Biochemist: The target is a bacterial YdhG-like domain-containing protein.

Target sequence: MRKPAKSAVAKKSKSADNKTKPTDADVQAFIAKVANPQRRKDAEILFDLMKKTTGLQPKMWGPSIIGFGSYHYKYESGREGDMCMTGFSPRAAALVVYLIGGVPRTDPLWGTLGKHRLGGSCLYVSKIADIDLSVLEKLIVKSVAYMKKTYQTGA

Starting minibinder: QSLRHRRQLRRYRRRLRQLEDQAEDVKEQMEEEEDEEQDEQQRLMERQVTLQQIFLKVKRGYRALKAQ

Modelled complex:
Amino acid sequence: MRKPAKSAVAKKSKSADNKTKPTDADVQAFIAKVANPQRRKDAEILFDLMKKTTGLQPKMWGPSIIGFGSYHYKYESGREGDMCMTGFSPRAAALVVYLIGGVPRTDPLWGTLGKHRLGGSCLYVSKIADIDLSVLEKLIVKSVAYMKKTYQTGA
Amino acid sequence: QSLRHRRQLRRYRRRLRQLEDQAEDVKEQMEEEEDEEQDEQQRLMERQVTLQQIFLKVKRGYRALKAQ
């Protein structure tokens, strides 16, 4: 006995544009809403730096965290999931940089970075102009490299 | 010598499991607090980054010890 209701055919319009991904646009829209003009400009600089340095796609992770790439974790409990490999958040008092793989605090790069603060293993930067971006690039590369050695990772 | 080596390896594995348990708790809190203020999500993210950095450092030590 056959009685299938005819469902709406899924309509597919061809997208001709694949130069800008939706995740980039979501992040750029979030940065545009940062009220403090200096923080907003610095966030734009850091967004471009992280995207270029890592070659990874940006995505919003929650309401205020801009993350790049992902890694997959699986704990012995059986719980598993994904998190960004690196990222940042423009906050009221600072840019907070998430170097999730970490760089040892004994690394001499820290002494050449410029004005910053380390708190709870996150890197806090008040102004991008206070730091050497080439040194920050090196810190990001080192941190991401540890993540790639440990986990399955994605773009 | 061998017994001390195996005891150290067990200490590392126990520490790694403790860190995983703590990271799992933080992740569950982040999922439960999805609609929380940005400041609370930032606090949970700071905790997660801290736990992940410690985990990677401990795992590196474990791998080095195991290779002996």
């Amino acid at each position: 006995m056959r009685k299938p209701a005819k469902s709406a055919v899924a309509k597919k319009s061809k997208s001709a544009d694949n130069k800008t991904k939706p995740t980039d646009a979501d992040v750029q829209a979030f940065i545009a809403k940062v009220a403090n003009p200096q923080r907003r400009k610095d966030a734009e600089i850091l967004f471009d730096l992280m995207k270029k340095t890592t070659g990874l796609q940006p995505k919003m992770w929650g309401p205020s965290i801009i993350g790049f790439g992902s890694y997959h974790y699986k704990y012995e409990s059986g719980r598993e999931g994904d998190m960004c490999m690196t990222g940042f958040s423009p906050r009221a008092a600072a840019l907070v940089v998430y170097l999730i793989g970490g760089v040892p605090r004994t690394d001499p790069l820290w002494g050449t970075l410029g004005k910053h603060r380390l708190g709870g293993s996150c890197l806090y930067v008040s102004k991008i102009a206070d730091i050497d971006l080439s040194v920050l690039e090196k810190l990001i590369v080192k941190s991401v490299a540890y993540m790639k050695k440990t986990y399955q990772t994605g773009a | 010598q061998s017994l001390r080596h195996r005891r150290q390896l067990r200490r590392y594995r126990r520490r790694l499991r403790q860190l995983e348990d703590q990271a799992e708790d933080v992740k569950e809190q982040m999922e439960e607090e999805e609609d929380e203020e940005q400041d609370e999500q930032q606090r949970l993210m700071e905790r997660q980054v801290t736990l992940q950095q410690i985990f990677l450092k401990v795992k590196r030590g474990y791998r080095a010890l195991k290779a002996q």

Structural biologist: None of these binders has been made or assayed, so structures and binding effects alike are predictions.

Biochemist: What does Q52L do?

Structural biologist: It is predicted to be harmful. Gln52, in the binder's second helix, rests against target Ile100 and hydrogen-bonds to target Tyr151. Leucine cannot make that bond, which may explain the loss, but the variant has no reliable modelled placement, so its contacts are unknown.

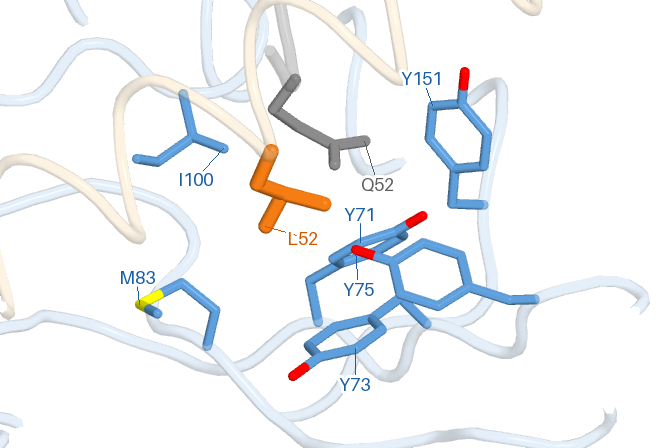
Q52L near target Tyr71, Ile100 and Tyr151, with the old side chain gray, the new one orange and target residues blue. Each close-up shows one of several predicted models, with close polar atoms joined by dashes; the text goes by what most predictions agree on, which may be fewer bonds.

Biochemist: And E31I, in the first helix?

Structural biologist: That variant is inferior by the score. Binder Glu31 forms a salt bridge with target Arg79, and isoleucine removes the charge. With the new complex uncertain, that is only a possible cause.

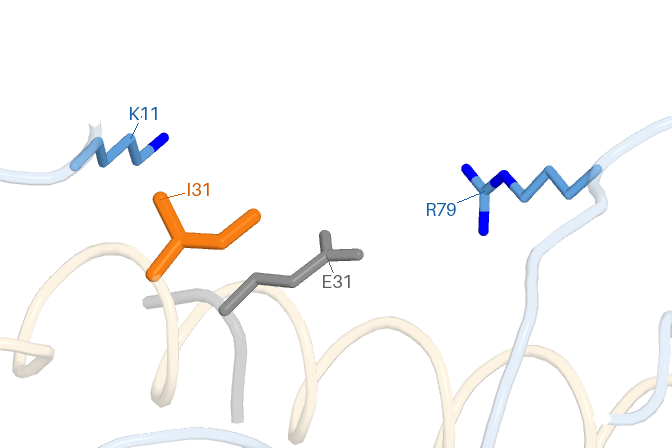
E31I with target Lys11 and Arg79.

Biochemist: How about T50I+Q52M?

Structural biologist: The pair is computed to be unfavorable, and its docking is unresolved. Binder Thr50 only grazes target Gly120 and Ser121. Methionine at 52, like leucine, lacks the amide that bonds to target Tyr151, though either mutation could be responsible.

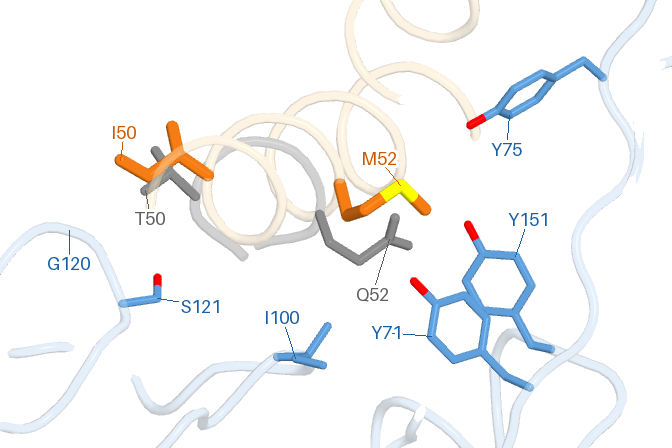
T50I+Q52M with target Ile100, Gly120, Ser121 and Tyr151.

Biochemist: What happens with E46Y?

Structural biologist: It is predicted to be very harmful. Glu46, in the binder's second helix, lies against target Cys122 and hydrogen-bonds to target Tyr124. No dependable complex emerges, but a bulky, neutral ring may fit poorly where a carboxylate meets these strand residues.

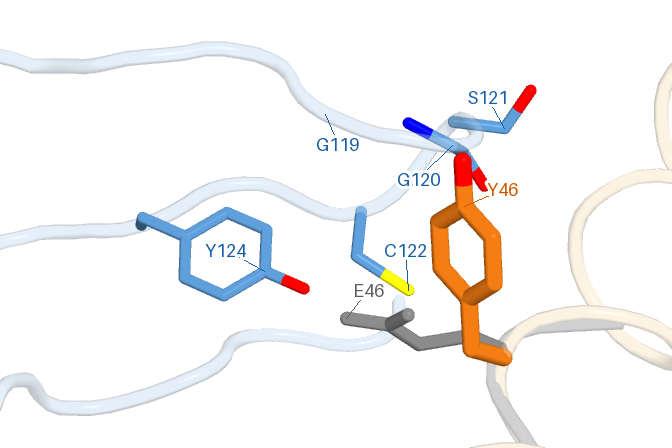
E46Y laid onto the parent's pose, near target Ser121, Cys122 and Tyr124.

Biochemist: And E24D+Q42D?

Structural biologist: This variant is inferior by the score. Binder Glu24 touches target Tyr75 and Arg79 and hydrogen-bonds to Ser77, while binder Gln42 leans on target Arg91. Aspartate shortens both side chains and may fall short of those partners. The new arrangement is unclear, and the two effects cannot be separated.

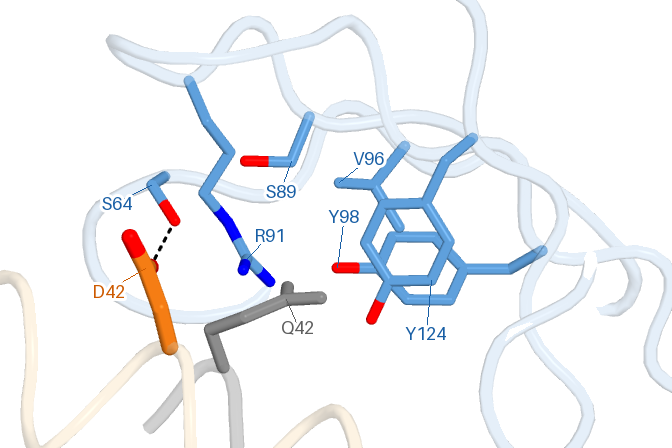
Q42D with target Ser89, Arg91, Val96 and Tyr124.

Biochemist: What about L56S?

Structural biologist: It is computed to be unfavorable. Leu56, late in the binder's second helix, nestles against target Gly101 and Thr150. A small, polar serine probably gives up that nonpolar coverage, although the variant cannot be placed with confidence.

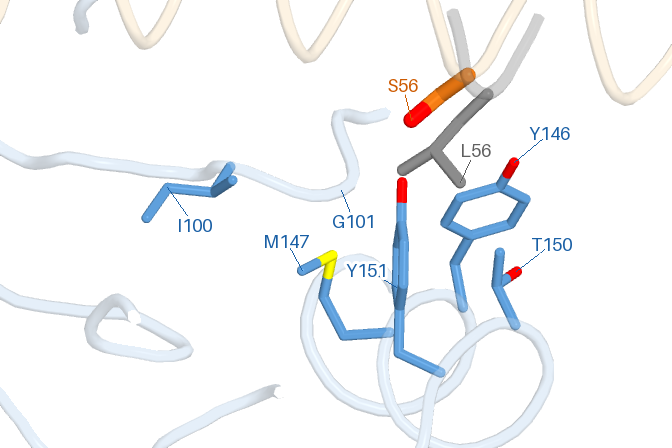
L56S with target Gly101, Tyr146 and Thr150.

Biochemist: How does T50I+Q53R fare?

Structural biologist: The combination is predicted to be harmful, with no trustworthy bound structure. Binder Gln53 hydrogen-bonds to the target backbone at Leu99 and Ser121, and to the Ser121 side chain. Arginine is longer and cannot accept hydrogen bonds as an amide does, so it may disturb that arrangement. Replacing the lightly engaged binder Thr50 could also contribute.

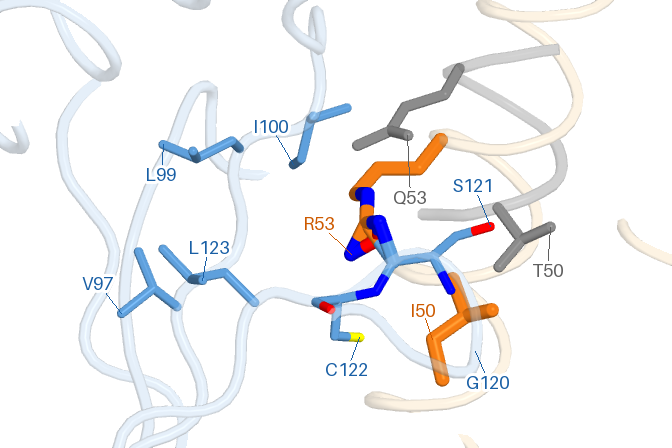
T50I+Q53R with target Leu99, Ile100, Gly120 and Ser121.

Biochemist: And Q52R?

Structural biologist: It is far inferior by the score. Its contacts are uncertain, but a long, charged side chain may be hard to accommodate by target Ile100 and Tyr151. Together with the leucine and methionine variants, this suggests a preference for glutamine's neutral, polar tip.

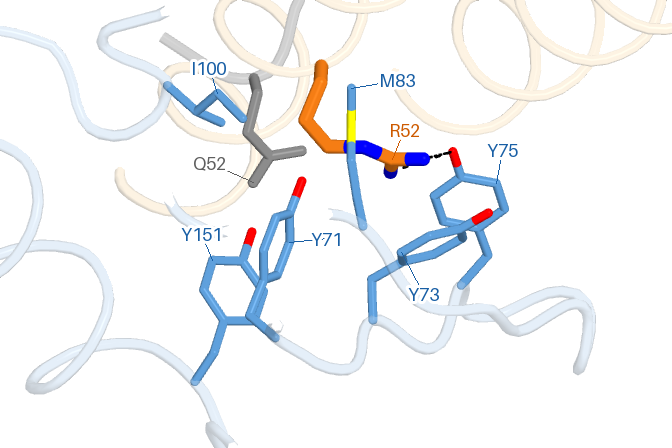
Q52R among target Tyr71, Tyr73, Ile100 and Tyr151.

Biochemist: What does D39E do?

Structural biologist: The mutation is computed to be unfavorable. Asp39, early in the binder's second helix, forms a salt bridge with target Arg91. Glutamate keeps the charge, so its extra length may be the problem, but no firm model shows how.

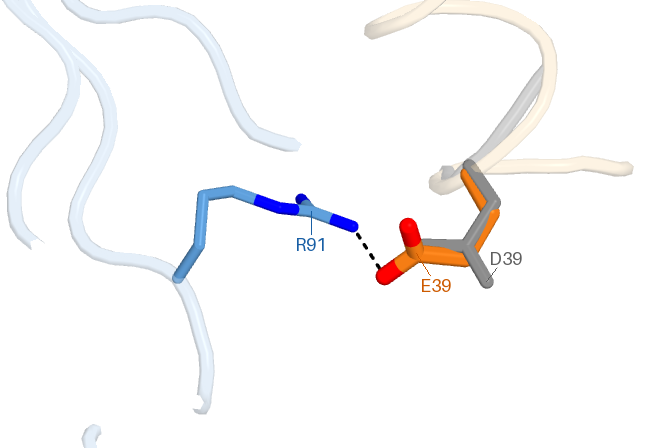
D39E beside target Arg91.

Biochemist: And E46H?

Structural biologist: It is predicted to be harmful, and the binding geometry is left open. Histidine, like tyrosine, puts a ring in place of the acid that bonds to target Tyr124, so both results may reflect losing that carboxylate.

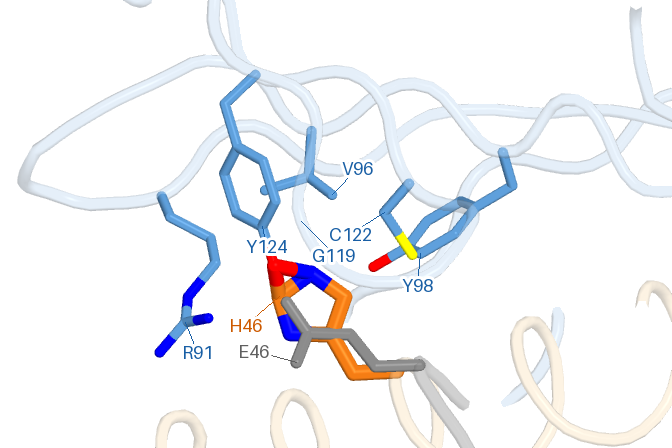
E46H with target Arg91, Cys122 and Tyr124.

Biochemist: How about T50Y?

Structural biologist: It is predicted to be harmless, about level with the parent sequence, and is not carried forward. Tyrosine settles against target Ser121, which threonine only brushes. Binder Gln42 gains contact with target Ser89, while binder Gln38 loses target Pro63, so the changes may cancel.

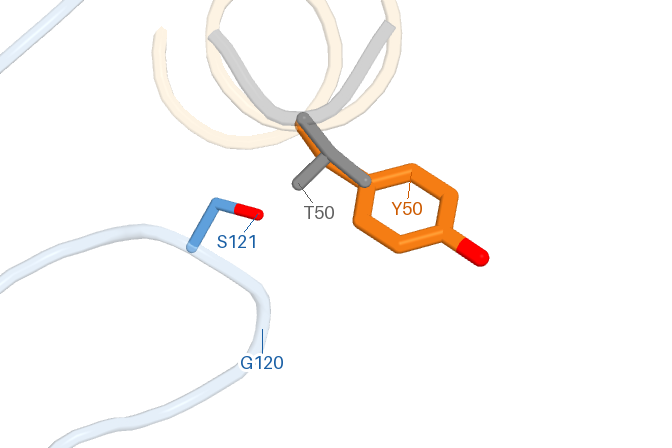
T50Y beside target Gly120 and Ser121.

Biochemist: What happens with E28F?

Structural biologist: That is computed to be strongly unfavorable. Glu28, in the binder's first helix, pairs with target Arg79, and phenylalanine replaces its charge with a large hydrophobic ring. Losing the salt bridge may matter, but without a credible complex the size of the drop is unexplained.

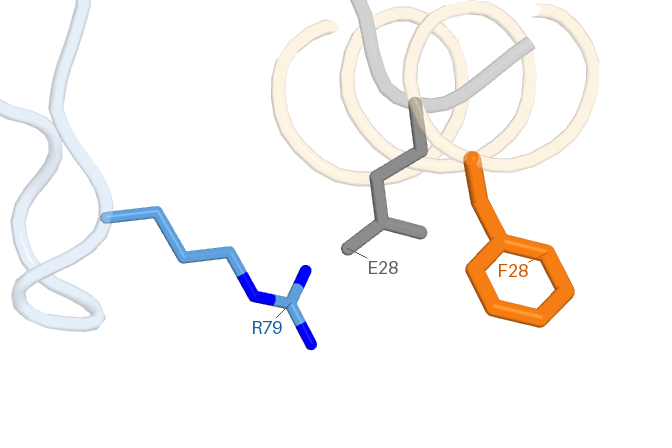
E28F beside target Arg79.

Biochemist: And Q41R+E46D?

Structural biologist: The variant is far inferior by the score, so the parent sequence is still the starting one. Binder Gln41 rests on target Pro63, where arginine adds bulk and charge. Aspartate at 46 keeps the acid but may not reach target Tyr124. The placement is unreliable, and neither mutation can be blamed alone.

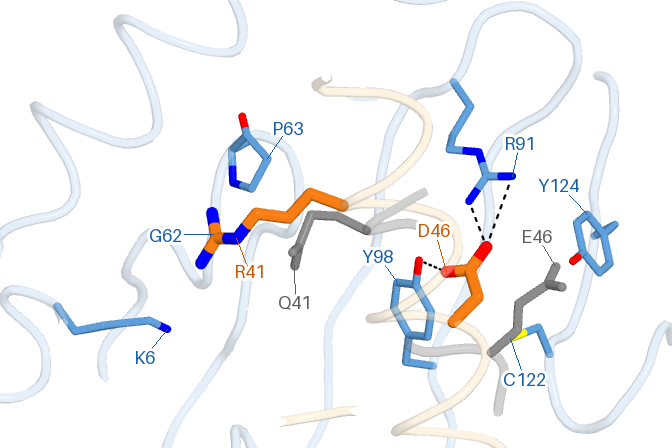
Q41R+E46D with target Pro63, Cys122 and Tyr124.

Biochemist: What about Q48F+K59Q?

Structural biologist: This variant is superior by the score and becomes the parent sequence. In the binder's second helix, Gln48 touches target Met83, and Phe48 keeps that contact while also reaching target Tyr73. Binder Lys59 has no consistent partner, whereas Gln59 lies against target Glu76 and hydrogen-bonds to it. A ring plausibly suits the methionine and tyrosine surface, but either mutation could supply the gain.

Elsewhere, binder Lys27 now meets target Met83, and binder Gln52 bonds to target Tyr71. Binder Glu31 loses its salt bridge to target Arg79, so that bridge alone may not explain the E31I result.

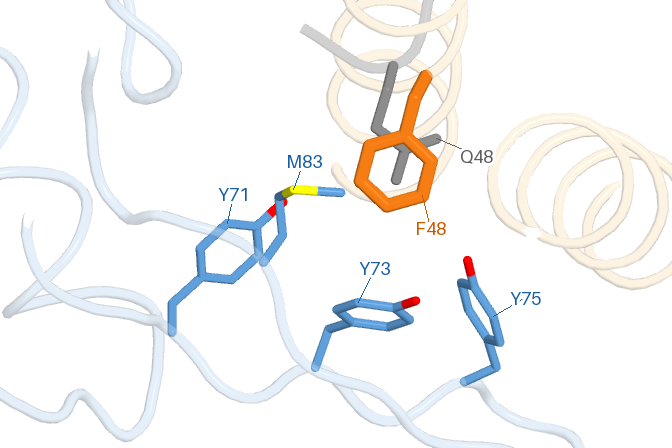
Q48F with target Tyr71, Tyr73, Tyr75 and Met83.

Biochemist: And F55Y?

Structural biologist: It is predicted to be very helpful, and joins the parent sequence. Phe55, in the binder's second helix, already sits against target Tyr75. Tyrosine preserves that contact and adds a hydrogen bond to the backbone of target Glu76, so the hydroxyl probably anchors this loop without sacrificing the ring's fit. Meanwhile, binder Glu20 gives up its own bond to that backbone and gains contact with target Arg79.

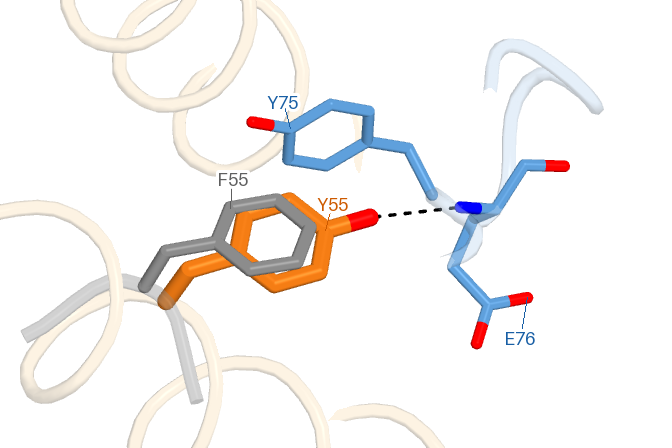
F55Y beside target Tyr75 and Glu76.

Biochemist: What does E33L do?

Structural biologist: It is computed to be favorable and is kept. Glu33, in the binder's loop, makes no lasting target contact, while leucine rests on target Pro63, a natural nonpolar partner. Binder Gln38 also gains contact with Pro63 and a hydrogen bond to target Arg91, and binder Gln41 bonds to the backbone of target Trp61. The leucine may help seat the start of the second helix.

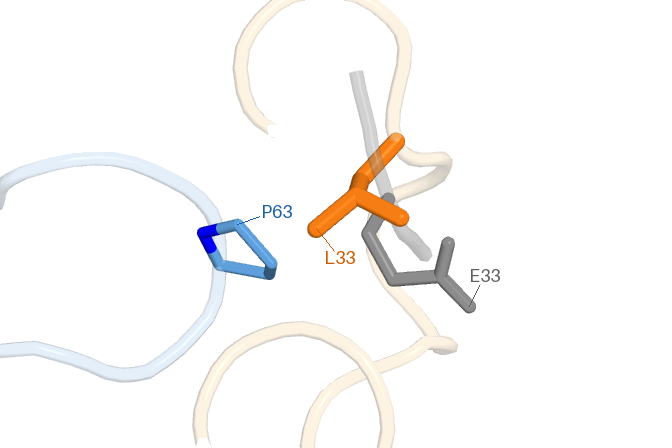
E33L beside target Pro63.

Biochemist: Which variant is best overall?

Structural biologist: The one carrying E33L+Q48F+F55Y+K59Q. It is far superior to the start by the score, and its interface is predicted with confidence.

Final sequence: QSLRHRRQLRRYRRRLRQLEDQAEDVKEQMEELEDEEQDEQQRLMERFVTLQQIYLKVQRGYRALKAQ

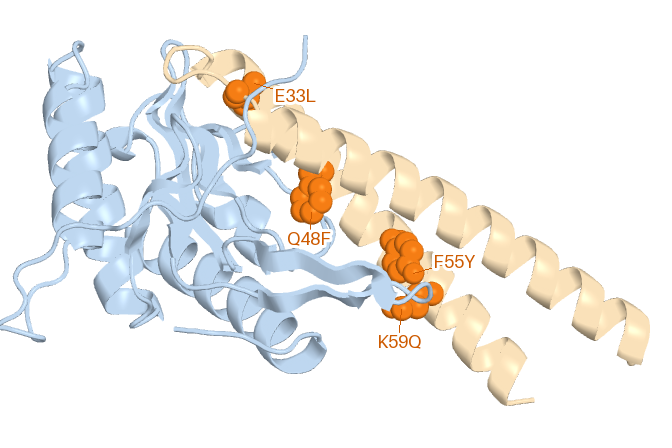
The whole final complex, with the target pale blue, the binder pale orange and side chains that differ from the start as orange spheres.

Biochemist: So what does this target want from a binder?

Structural biologist: The predictions favor nonpolar contacts surrounded by well-placed hydrogen bonds. The clearest case is tyrosine at binder position 55, with its ring on target Tyr75 and its hydroxyl at the Glu76 backbone. They also favor leucine at 33 against target Pro63, and at 56 against target Tyr146 and Thr150. Binder Phe48 and Gln59 are supported as a pair. Binder Met45 and Val49 cover target Ile65, Met83, Tyr98 and Ile100, though no variant probes them.

Among the binder's polar positions, the predictions favor glutamate at 46 for target Tyr124, aspartate at 39 for target Arg91, and glutamine at 52, which bonds to target Tyr71 and Tyr75 in the final model. Keeping binder Glu24, Gln41, Gln42 and Gln53 looks sensible, on the weaker evidence of paired mutations. Binder Glu28 and Glu31 are preferred to the hydrophobic replacements tried, although the final salt bridges to target Arg79 come from binder Glu20 and Asp21.

The binder changes predicted to weaken binding most clearly are tyrosine at 46, arginine at 52 and phenylalanine at 28. The predictions also argue against histidine at 46, leucine at 52, serine at 56 and a longer acid at 39.